# A nanobody against a DUF4160 domain-containing protein

The target is a bacterial DUF4160 domain-containing protein: MRIINIHSPDIKQYQEFYTMPIIARFYGIIIKMFFIQSEHQPPHFHAIYGEYNAIFAIESLEMIEGDLPKRAYAFIAEWAQEHQQELLDMWNTQEFKQLPGLE

The starting binder is a nanobody, numbered sequentially along its chain: EVQLVESGGGLVQPGGSLRLSCTASGMDDDIHFMGWYRQAPGNQRELAATITSRGRPKYADSVKGRFTISRDKNTVYLQMNSLKPEDTAVYYCHLFLIIGSNHAVKYWGQGTQVTVSS

The two are predicted to dock like this:
């Protein structure tokens, strides 16, 4: 069996982007955090629910981009409020861990 | 039109108790969070307690074990026991509503002074 090494800078960036960690799963919702900071966006996380994709501000718990069914939004807001400090800590430290889902 | 009716608060000695209440009306959608934030002079407004429509409470570390939040539909109560001078602040009723699929609306009460002093 032959192993092929890939050393292109574009491949490294591609791999980092697609390996962003899953922070939590609950009720069909997947929470991810992308760790490339932007000067134009507050600390945030991504929520994926079926075909829907949304971005939430950690501090305000408001959706800043995207769309979701109202019930999914409500579950995400409740979960994020419970874990808000942990989410901010992960954003600020870039040290990632999985969190419990909503019970 | 959304309306908030706040009550409670006042002057109390250390170790005393107060009960705040806030009733919200005029919304077409369910209130997702209700609760209380507080602001002491010279400080930023900070969370004291919130409660979800499912009845799940959250407290600031500084008030855990002394404050109890409870909710009956669109009325929220904050029972404040074992009050300390550090609890002196204006307490604001706070509502968080999700309208439609992508918008949240936040409401703030006028504020209620709580003063804990000898």
């Amino acid at each position: 069996m032959r192993i092929i090494n890939i050393h292109s800078p574009d491949i490294k960036q591609y791999q980092e982007f697609y390996t962003m960690p899953i922070i939590a799963r609950f009720y069909g919702i997947i929470i991810k955090m992308f760790f490339i900071q932007s000067e134009h966006q507050p600390p945030h996380f991504h929520a994926i629910y079926g075909e829907y994709n949304a971005i939430f501000a950690i501090e305000s718990l408001e959706m800043i981009e995207g769309d979701l069914p109202k019930r999914a939004y409500a579950f995400i807001a409740e979960w994020a409020q419970e874990h808000q400090q942990e989410l901010l800590d992960m954003w600020n430290t870039q040290e990632f861990k999985q969190l419990p889902g909503l019970e | 039109e959304v309306q908030l009716v706040e009550s409670g608060g006042g002057l109390v000695q250390p170790g005393g108790s107060l009960r705040l209440s806030c009733t919200a009306s005029g919304m077409d959608d369910d209130i997702h969070f209700m609760g209380w934030y507080r602001q002491a002079p010279g400080n930023q407004r900070e969370l004291a307690a919130t409660i979800t429509s499912r009845g799940r409470p959250k407290y600031a570390d500084s008030v855990k074990g002394r404050f109890t939040i409870s909710r009956d539909k669109n009325t929220v109560y904050l029972q404040m026991n074992s009050l300390k001078p550090e609890d002196t602040a204006v307490y604001y009723c706070h509502l968080f509503l999700i309208i439609g699929s992508n918008h949240a609306v936040k409401y703030w009460g006028q504020g209620t002074q709580v003063t804990v002093s000898s």

All structures and binding effects described here are predictions; none has been measured.

## The three binding loops

Trial 1 applies D29N+S101Q to the starting design, our first reference (the best design so far). In CDR1, D29 forms a salt bridge with target K70. In CDR3, S101 hydrogen-bonds to target D67 and pairs backbones with target L68. With these changes, the modelled complex seems far more loosely bound. No reliable pose emerges, and either the lost charge or the longer side chain could be responsible.

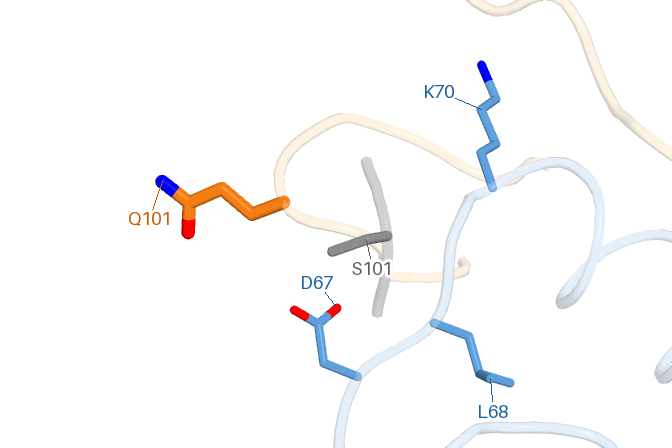
S101Q near target D67, L68 and K70, overlaid on the reference pose, with the old side chain gray, the new one orange and target residues blue. Only one of the repeated predictions is pictured each time, with dashes for its possible hydrogen bonds; only those that persist from model to model count as bonds in the text.

Trial 2 is F33L+G100N. In CDR1, F33 rests against target L61, A77, E78 and Q81, while G100 in CDR3 grazes target K70. The variant is predicted to bind much more weakly than the reference. Its placement is uncertain. Leucine may fill the ring's space poorly, or asparagine may disturb the loop.

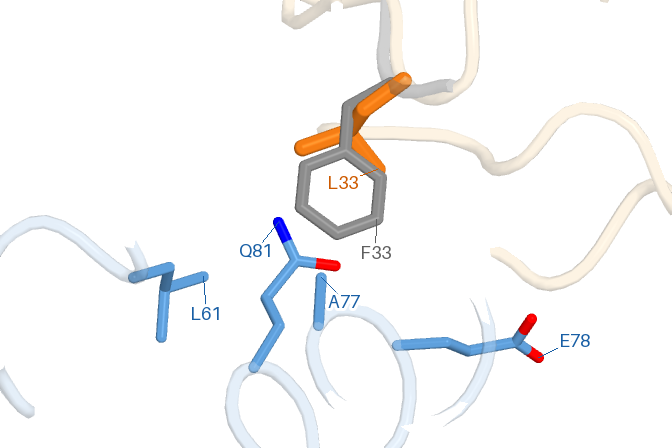
F33L overlaid on the reference pose beside target L61, A77, E78 and Q81.

Trial 3 makes two CDR2 changes, R54D+R56K. R54 lies against target E78, salt-bridges it and hydrogen-bonds to the backbone of target E103; R56 salt-bridges target E82. The resulting binder falls far below the reference in predicted binding and has no dependable pose. Aspartate probably faces repulsion from E78, although the lysine's share is unknown.

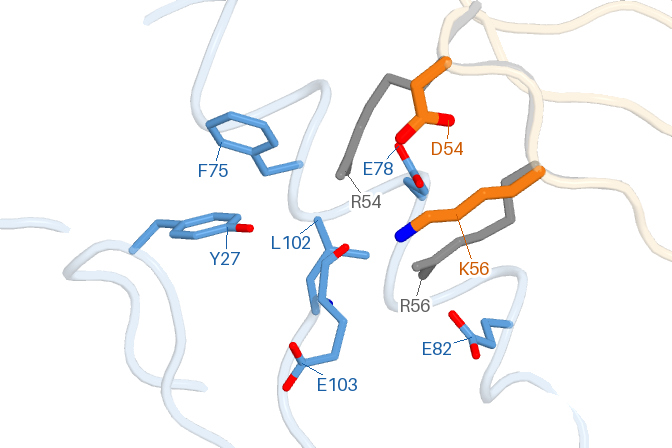
R54D+R56K overlaid on the reference pose, with target Y27, F75, E78, E82, L102 and E103.

## The CDR3 loop

Trial 4, N102D, replaces a CDR3 residue that leans on target M63. With N102D in place, the binder is predicted to underperform the reference badly. It cannot be docked with confidence. Aspartate is nearly the same shape as asparagine, so the likely problem is a negative charge close to target D67.

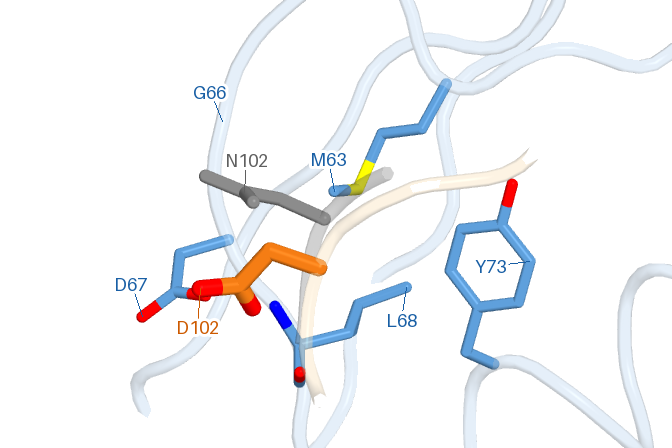
N102D beside target M63, G66, D67, L68 and Y73.

Trial 5 is F96G+S101A. In CDR3, F96 contacts target L61, and S101 bonds to target D67 and L68. With both changes, the computed complex looks much looser. No trustworthy pose remains. Removing a whole ring plausibly leaves a cavity, but the serine hydroxyl disappears at the same time.

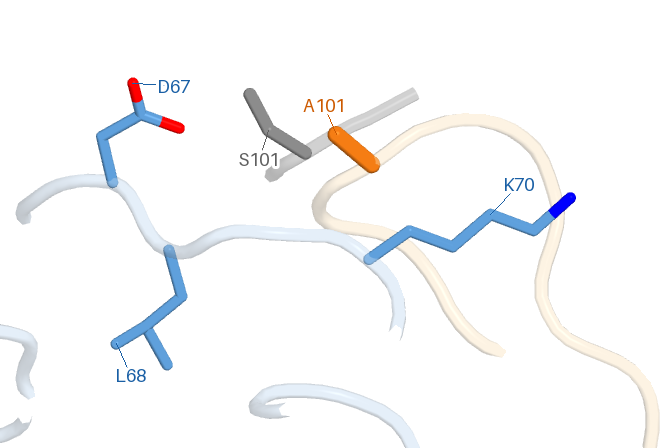
S101A near target D67, L68 and K70.

Trial 6, R56K+S101T, alters the binder's salt bridge to target E82 and its link to target D67 and L68. We expect far weaker binding than the reference. The pose is unresolved, even though the charge and hydroxyl are both retained. Side-chain shape may therefore matter at one or both positions.

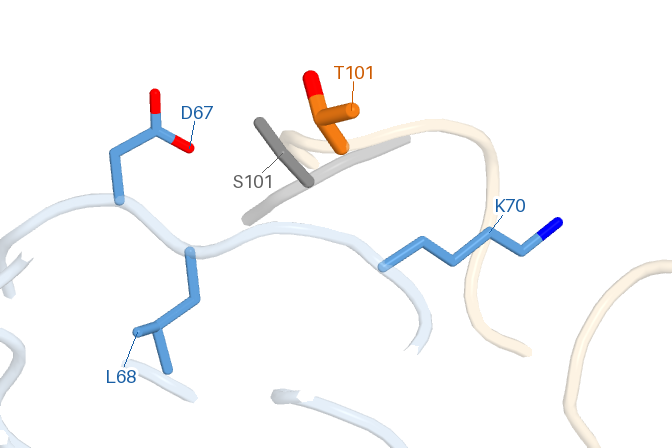
S101T overlaid on the reference pose beside target D67, L68 and K70.

Trial 7 is G100S, at the glycine that only brushes target K70. This binder outperforms the reference in predicted binding and becomes the new reference. S100 skims target K70 and Y73. Binder N102 now rests on target D67, while binder S101 loses its hydrogen bond to that residue. These contacts hardly explain the gain; perhaps serine steadies the loop while adding little bulk.

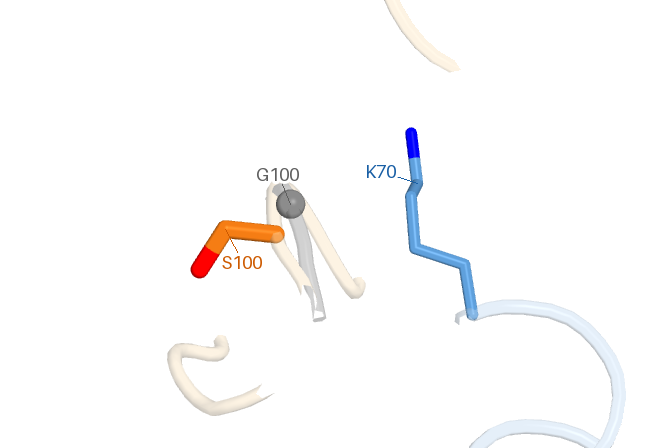
G100S next to target K70.

## CDR1 and the target helix

Trial 8 is I31Y+P57L+A104S. Neither I31 in CDR1 nor P57 in CDR2 touches the target consistently, and A104 in CDR3 just reaches target Y73. With this trio, the predicted complex seems more tightly bound, and all three changes carry forward.

Y31 lies against target K70, R71 and A74, S104 hydrogen-bonds to target Y73, and L57 makes no lasting contact. Binder D30 takes over the K70 salt bridge from D29, and binder T52 and R56 gain contacts with target E78. Binder H32 and F33 give up packing against target A74 and L61, respectively. The added ring and hydroxyl are both plausible contributors, but neither is tested alone.

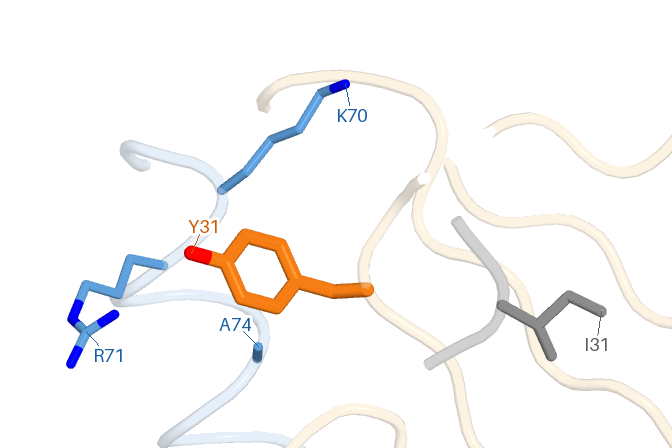
I31Y with target K70, R71 and A74, the old binder overlaid on the new pose.

Trial 9 is F33P+K106Y. F33 now contacts target A77, E78 and Q81. In CDR3, K106 hydrogen-bonds to the backbone of target S60, and both rests on and salt-bridges target E62. The variant should, by prediction, bind far more weakly than the reference. No clear pose is found. Proline could distort the backbone, and tyrosine cannot supply the salt bridge.

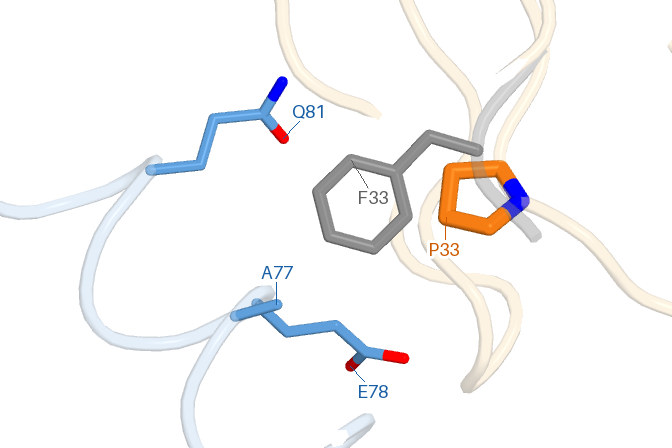
F33P overlaid on the reference pose near target A77, E78 and Q81.

Trial 10 is Y31I+F33L+I99F. Y31 covers target K70, R71 and A74, F33 meets target A77, E78 and Q81, and I99 in CDR3 grazes target K70. This combination trails the reference by a wide margin in modelled binding, with no reliable placement. Reduced packing along the helix is one possible cause, and crowding by F99 is another.

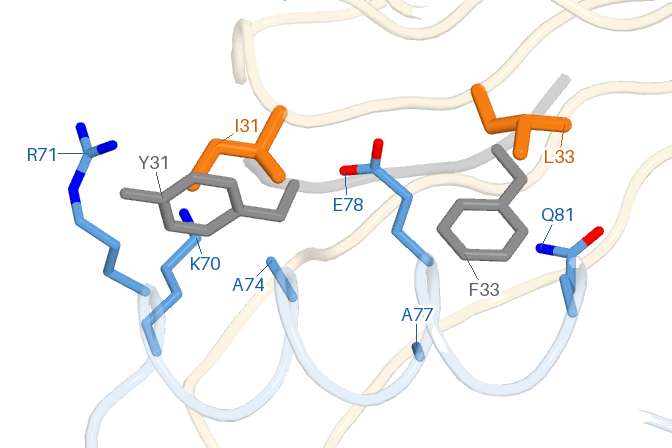
F33L and Y31I with target K70, R71, A74, A77, E78 and Q81.

## CDR2 and the neighbouring loops

Trial 11 is K58H+S100P. K58 in CDR2 now lies against target Q81 and E82, and S100 skims target K70 and Y73. With these in place, the binder is predicted to fall well short of the reference. H58 only brushes Q81, and P100 only brushes K70. Binder S101 loses its backbone bond to target L68, although binder N102 gains contacts with target M63, D67 and L68. Proline may be reshaping the loop unfavorably, but its effect cannot be separated from the histidine's.

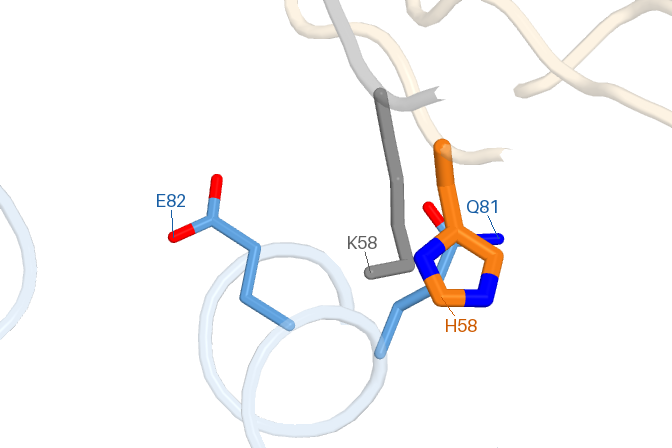
K58H beside target Q81 and E82.

Trial 12 is T52I+S101Y. T52 in CDR2 touches and hydrogen-bonds to target E78, while S101 pairs backbones with target L68. With this pair, the modelled complex appears far more loosely bound. Its geometry is uncertain. Isoleucine lacks the hydroxyl, and tyrosine may be too bulky for the CDR3 turn.

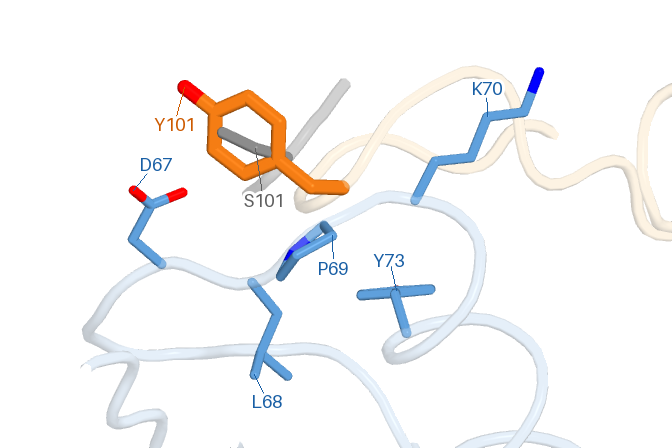
S101Y near target D67, L68, P69, K70 and Y73.

Trial 13 makes the single change T52Q at the same contact with target E78. The variant is expected to bind much more weakly than the reference. Q52 still touches E78 but hydrogen-bonds to target Q81 instead. Binder R54 loses its packing on E78, and binder K106 loses its packing and salt bridge with target E62. The longer side chain probably nudges the binder out of position.

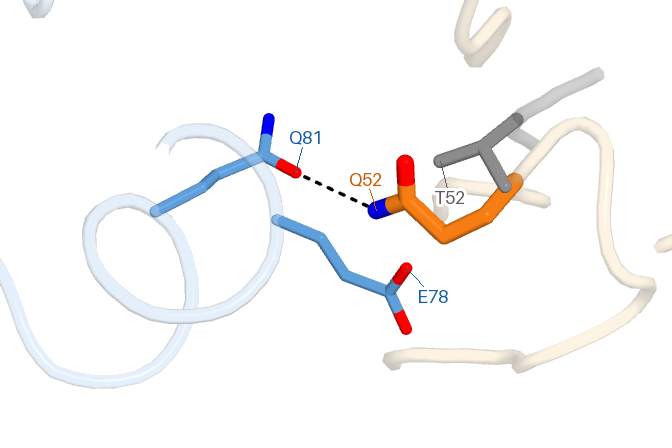
T52Q with target E78 and Q81.

Trial 14 is F33I+K58Y. F33 sits on target A77, E78 and Q81, and K58 on target Q81 and E82. This binder surpasses the reference in predicted binding and replaces it. I33 keeps all three contacts, while Y58 rests on E82.

Binder framework residues now reach target Q81, Y37 through a hydrogen bond and L47 through packing, and binder F96 gains target A77. Binder T50 and T52 lose hydrogen bonds to Q81 and E78, respectively, and R54 stops packing on E78. The compact isoleucine may let the helix settle against the framework, though the credit belongs to the pair.

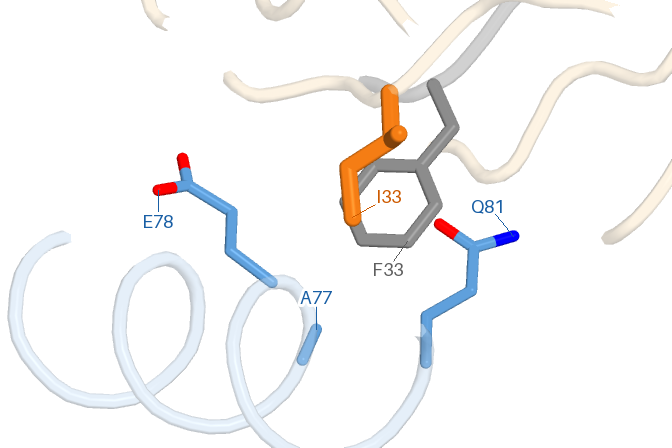
F33I against target A77, E78 and Q81.

Trial 15 is T52S+N102S. At this point T52 rests on target E78 and N102 on target D67. With both serines in place, the binder is predicted to outperform the reference, and both carry forward. Each keeps its contact, and S52 restores the hydrogen bond to E78. Binder R56 also packs against E78, while binder I33 slips off target Q81. Small, neutral polar residues seem to suit these acidic neighbours, though the two effects are not separated.

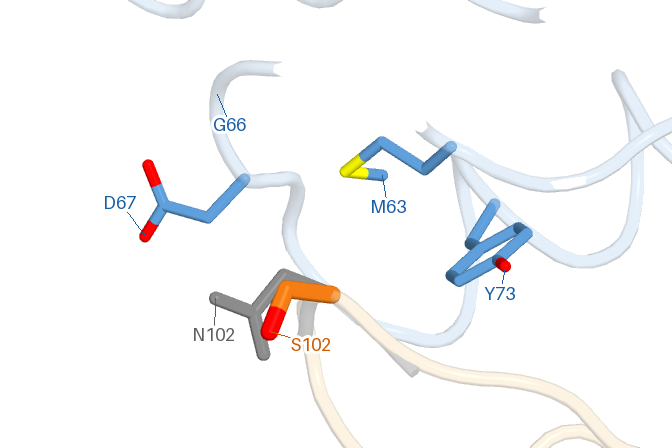
N102S near target M63, G66, D67 and Y73.

## The helix face around target A74

Trial 16 is I33L+I98T+S100R. I33 contacts target A77 and E78, I98 in CDR3 covers target Y73 and A74, and S100 grazes target K70 and Y73. With these changes, the computed complex seems much less tightly bound, and no convincing pose appears. Threonine offers less nonpolar surface, and arginine brings positive charge near K70. Leucine at binder position 33 has now appeared in three poorly faring variants, but never alone.

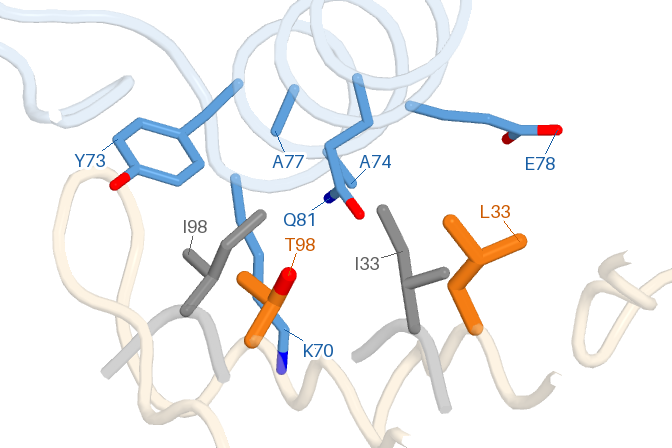
I98T and I33L with target K70, Y73, A74, A77, E78 and Q81.

Trial 17, Y31K, replaces the ring lying across target K70, R71 and A74. The variant is predicted to bind far more weakly than the reference. It has no settled pose. Lysine likely gives up the ring's broad packing while adding a positive charge beside two others.

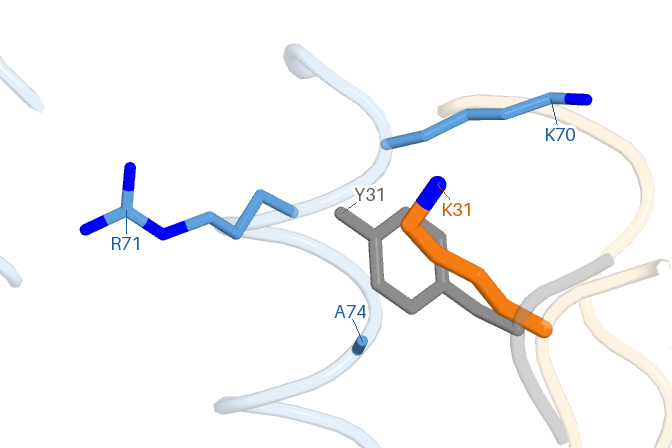
Y31K overlaid on the reference pose beside target K70, R71 and A74.

## CDR2 and the target glutamates

Trial 18 is R54V+R56Q. R54 rests on target F75 and salt-bridges target E78; R56 lies against target E78 and L102 and salt-bridges target E82. This binder underperforms the reference in predicted binding. V54 keeps the F75 contact, and Q56 hydrogen-bonds to target Y27 while touching Y27, F75 and E78. Binder I98 and S104 add packing on target K70 and Y73, respectively. These additions apparently do not make up for the lost salt bridges.

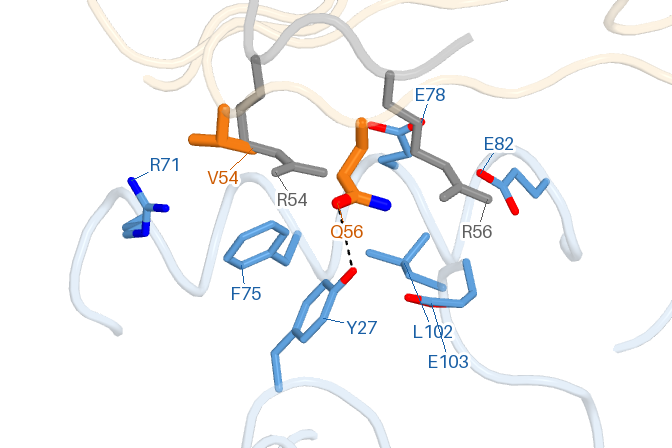
R56Q and R54V with target Y27, R71, F75, E78, E82, L102 and E103.

Trial 19 is Y58H, at the tyrosine resting on target E82. With Y58H in place, the binder roughly matches the reference in predicted binding, and Y58 is kept. H58 retains the contact and adds a hydrogen bond to E82, while binder R56 trades packing on target E78 for a salt bridge. Either ring seems acceptable here, which cautions against blaming histidine alone in trial 11.

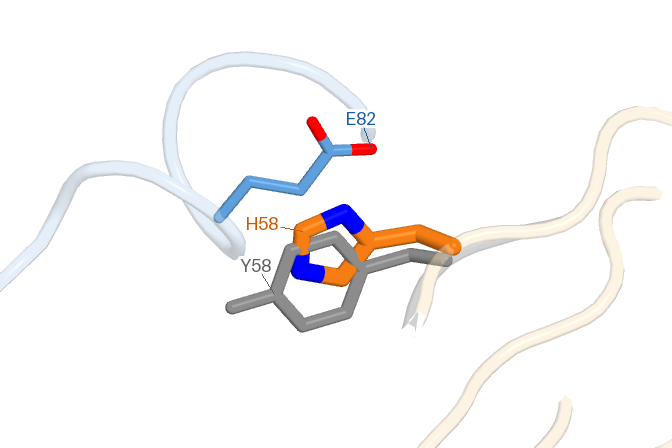
Y58H next to target E82.

## The interface as a whole

The best design comes from trial 15 and carries I31Y+F33I+T52S+P57L+K58Y+G100S+N102S+A104S. It has a confidently modelled interface and is predicted to bind far better than the starting nanobody.

Its sequence is: EVQLVESGGGLVQPGGSLRLSCTASGMDDDYHIMGWYRQAPGNQRELAATISSRGRLYYADSVKGRFTISRDKNTVYLQMNSLKPEDTAVYYCHLFLIISSSHSVKYWGQGTQVTVSS

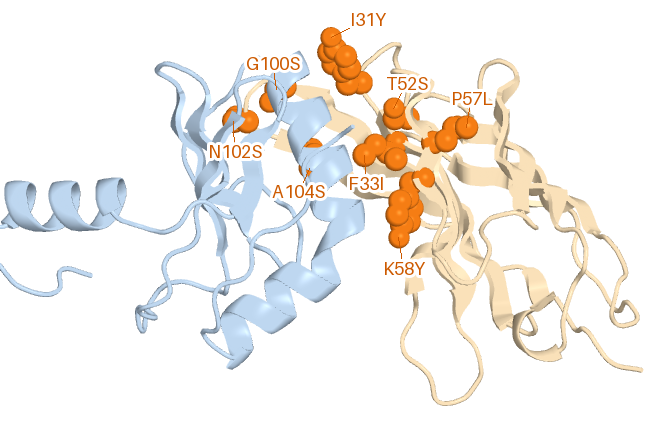
The final complex, with the target pale blue, the binder pale orange and side chains that differ from the start as orange spheres.

The predictions favor a binder that covers the target helix from K70 to E82 and matches its charges. At the basic end, binder D30 pairs with K70, and an aromatic residue at binder position 31 spans K70, R71 and A74. In the middle, nonpolar binder residues I33, F96 and I98 cover target L61, Y73, A74 and A77, while binder S104 hydrogen-bonds to Y73.

At the acidic end, the predictions favor arginines at binder positions 54 and 56, a small hydroxyl-bearing residue at 52, and tyrosine or histidine at 58, all facing target E78 or E82. Binder Y37, L47 and H94 engage target Q81. Along the target loop, they favor small, neutral residues at binder positions 100 to 102, with S101 bonded to the backbone of target L68. Binder K106 bonds to the backbone of target S60 and L61.

The clearest things to avoid, each shown by a single change, are lysine at binder position 31, glutamine at 52 and aspartate at 102. Leucine or proline at 33, proline or arginine at 100, and replacements of S101 also accompany weaker predicted binding, but only in combinations, so those warnings are less certain.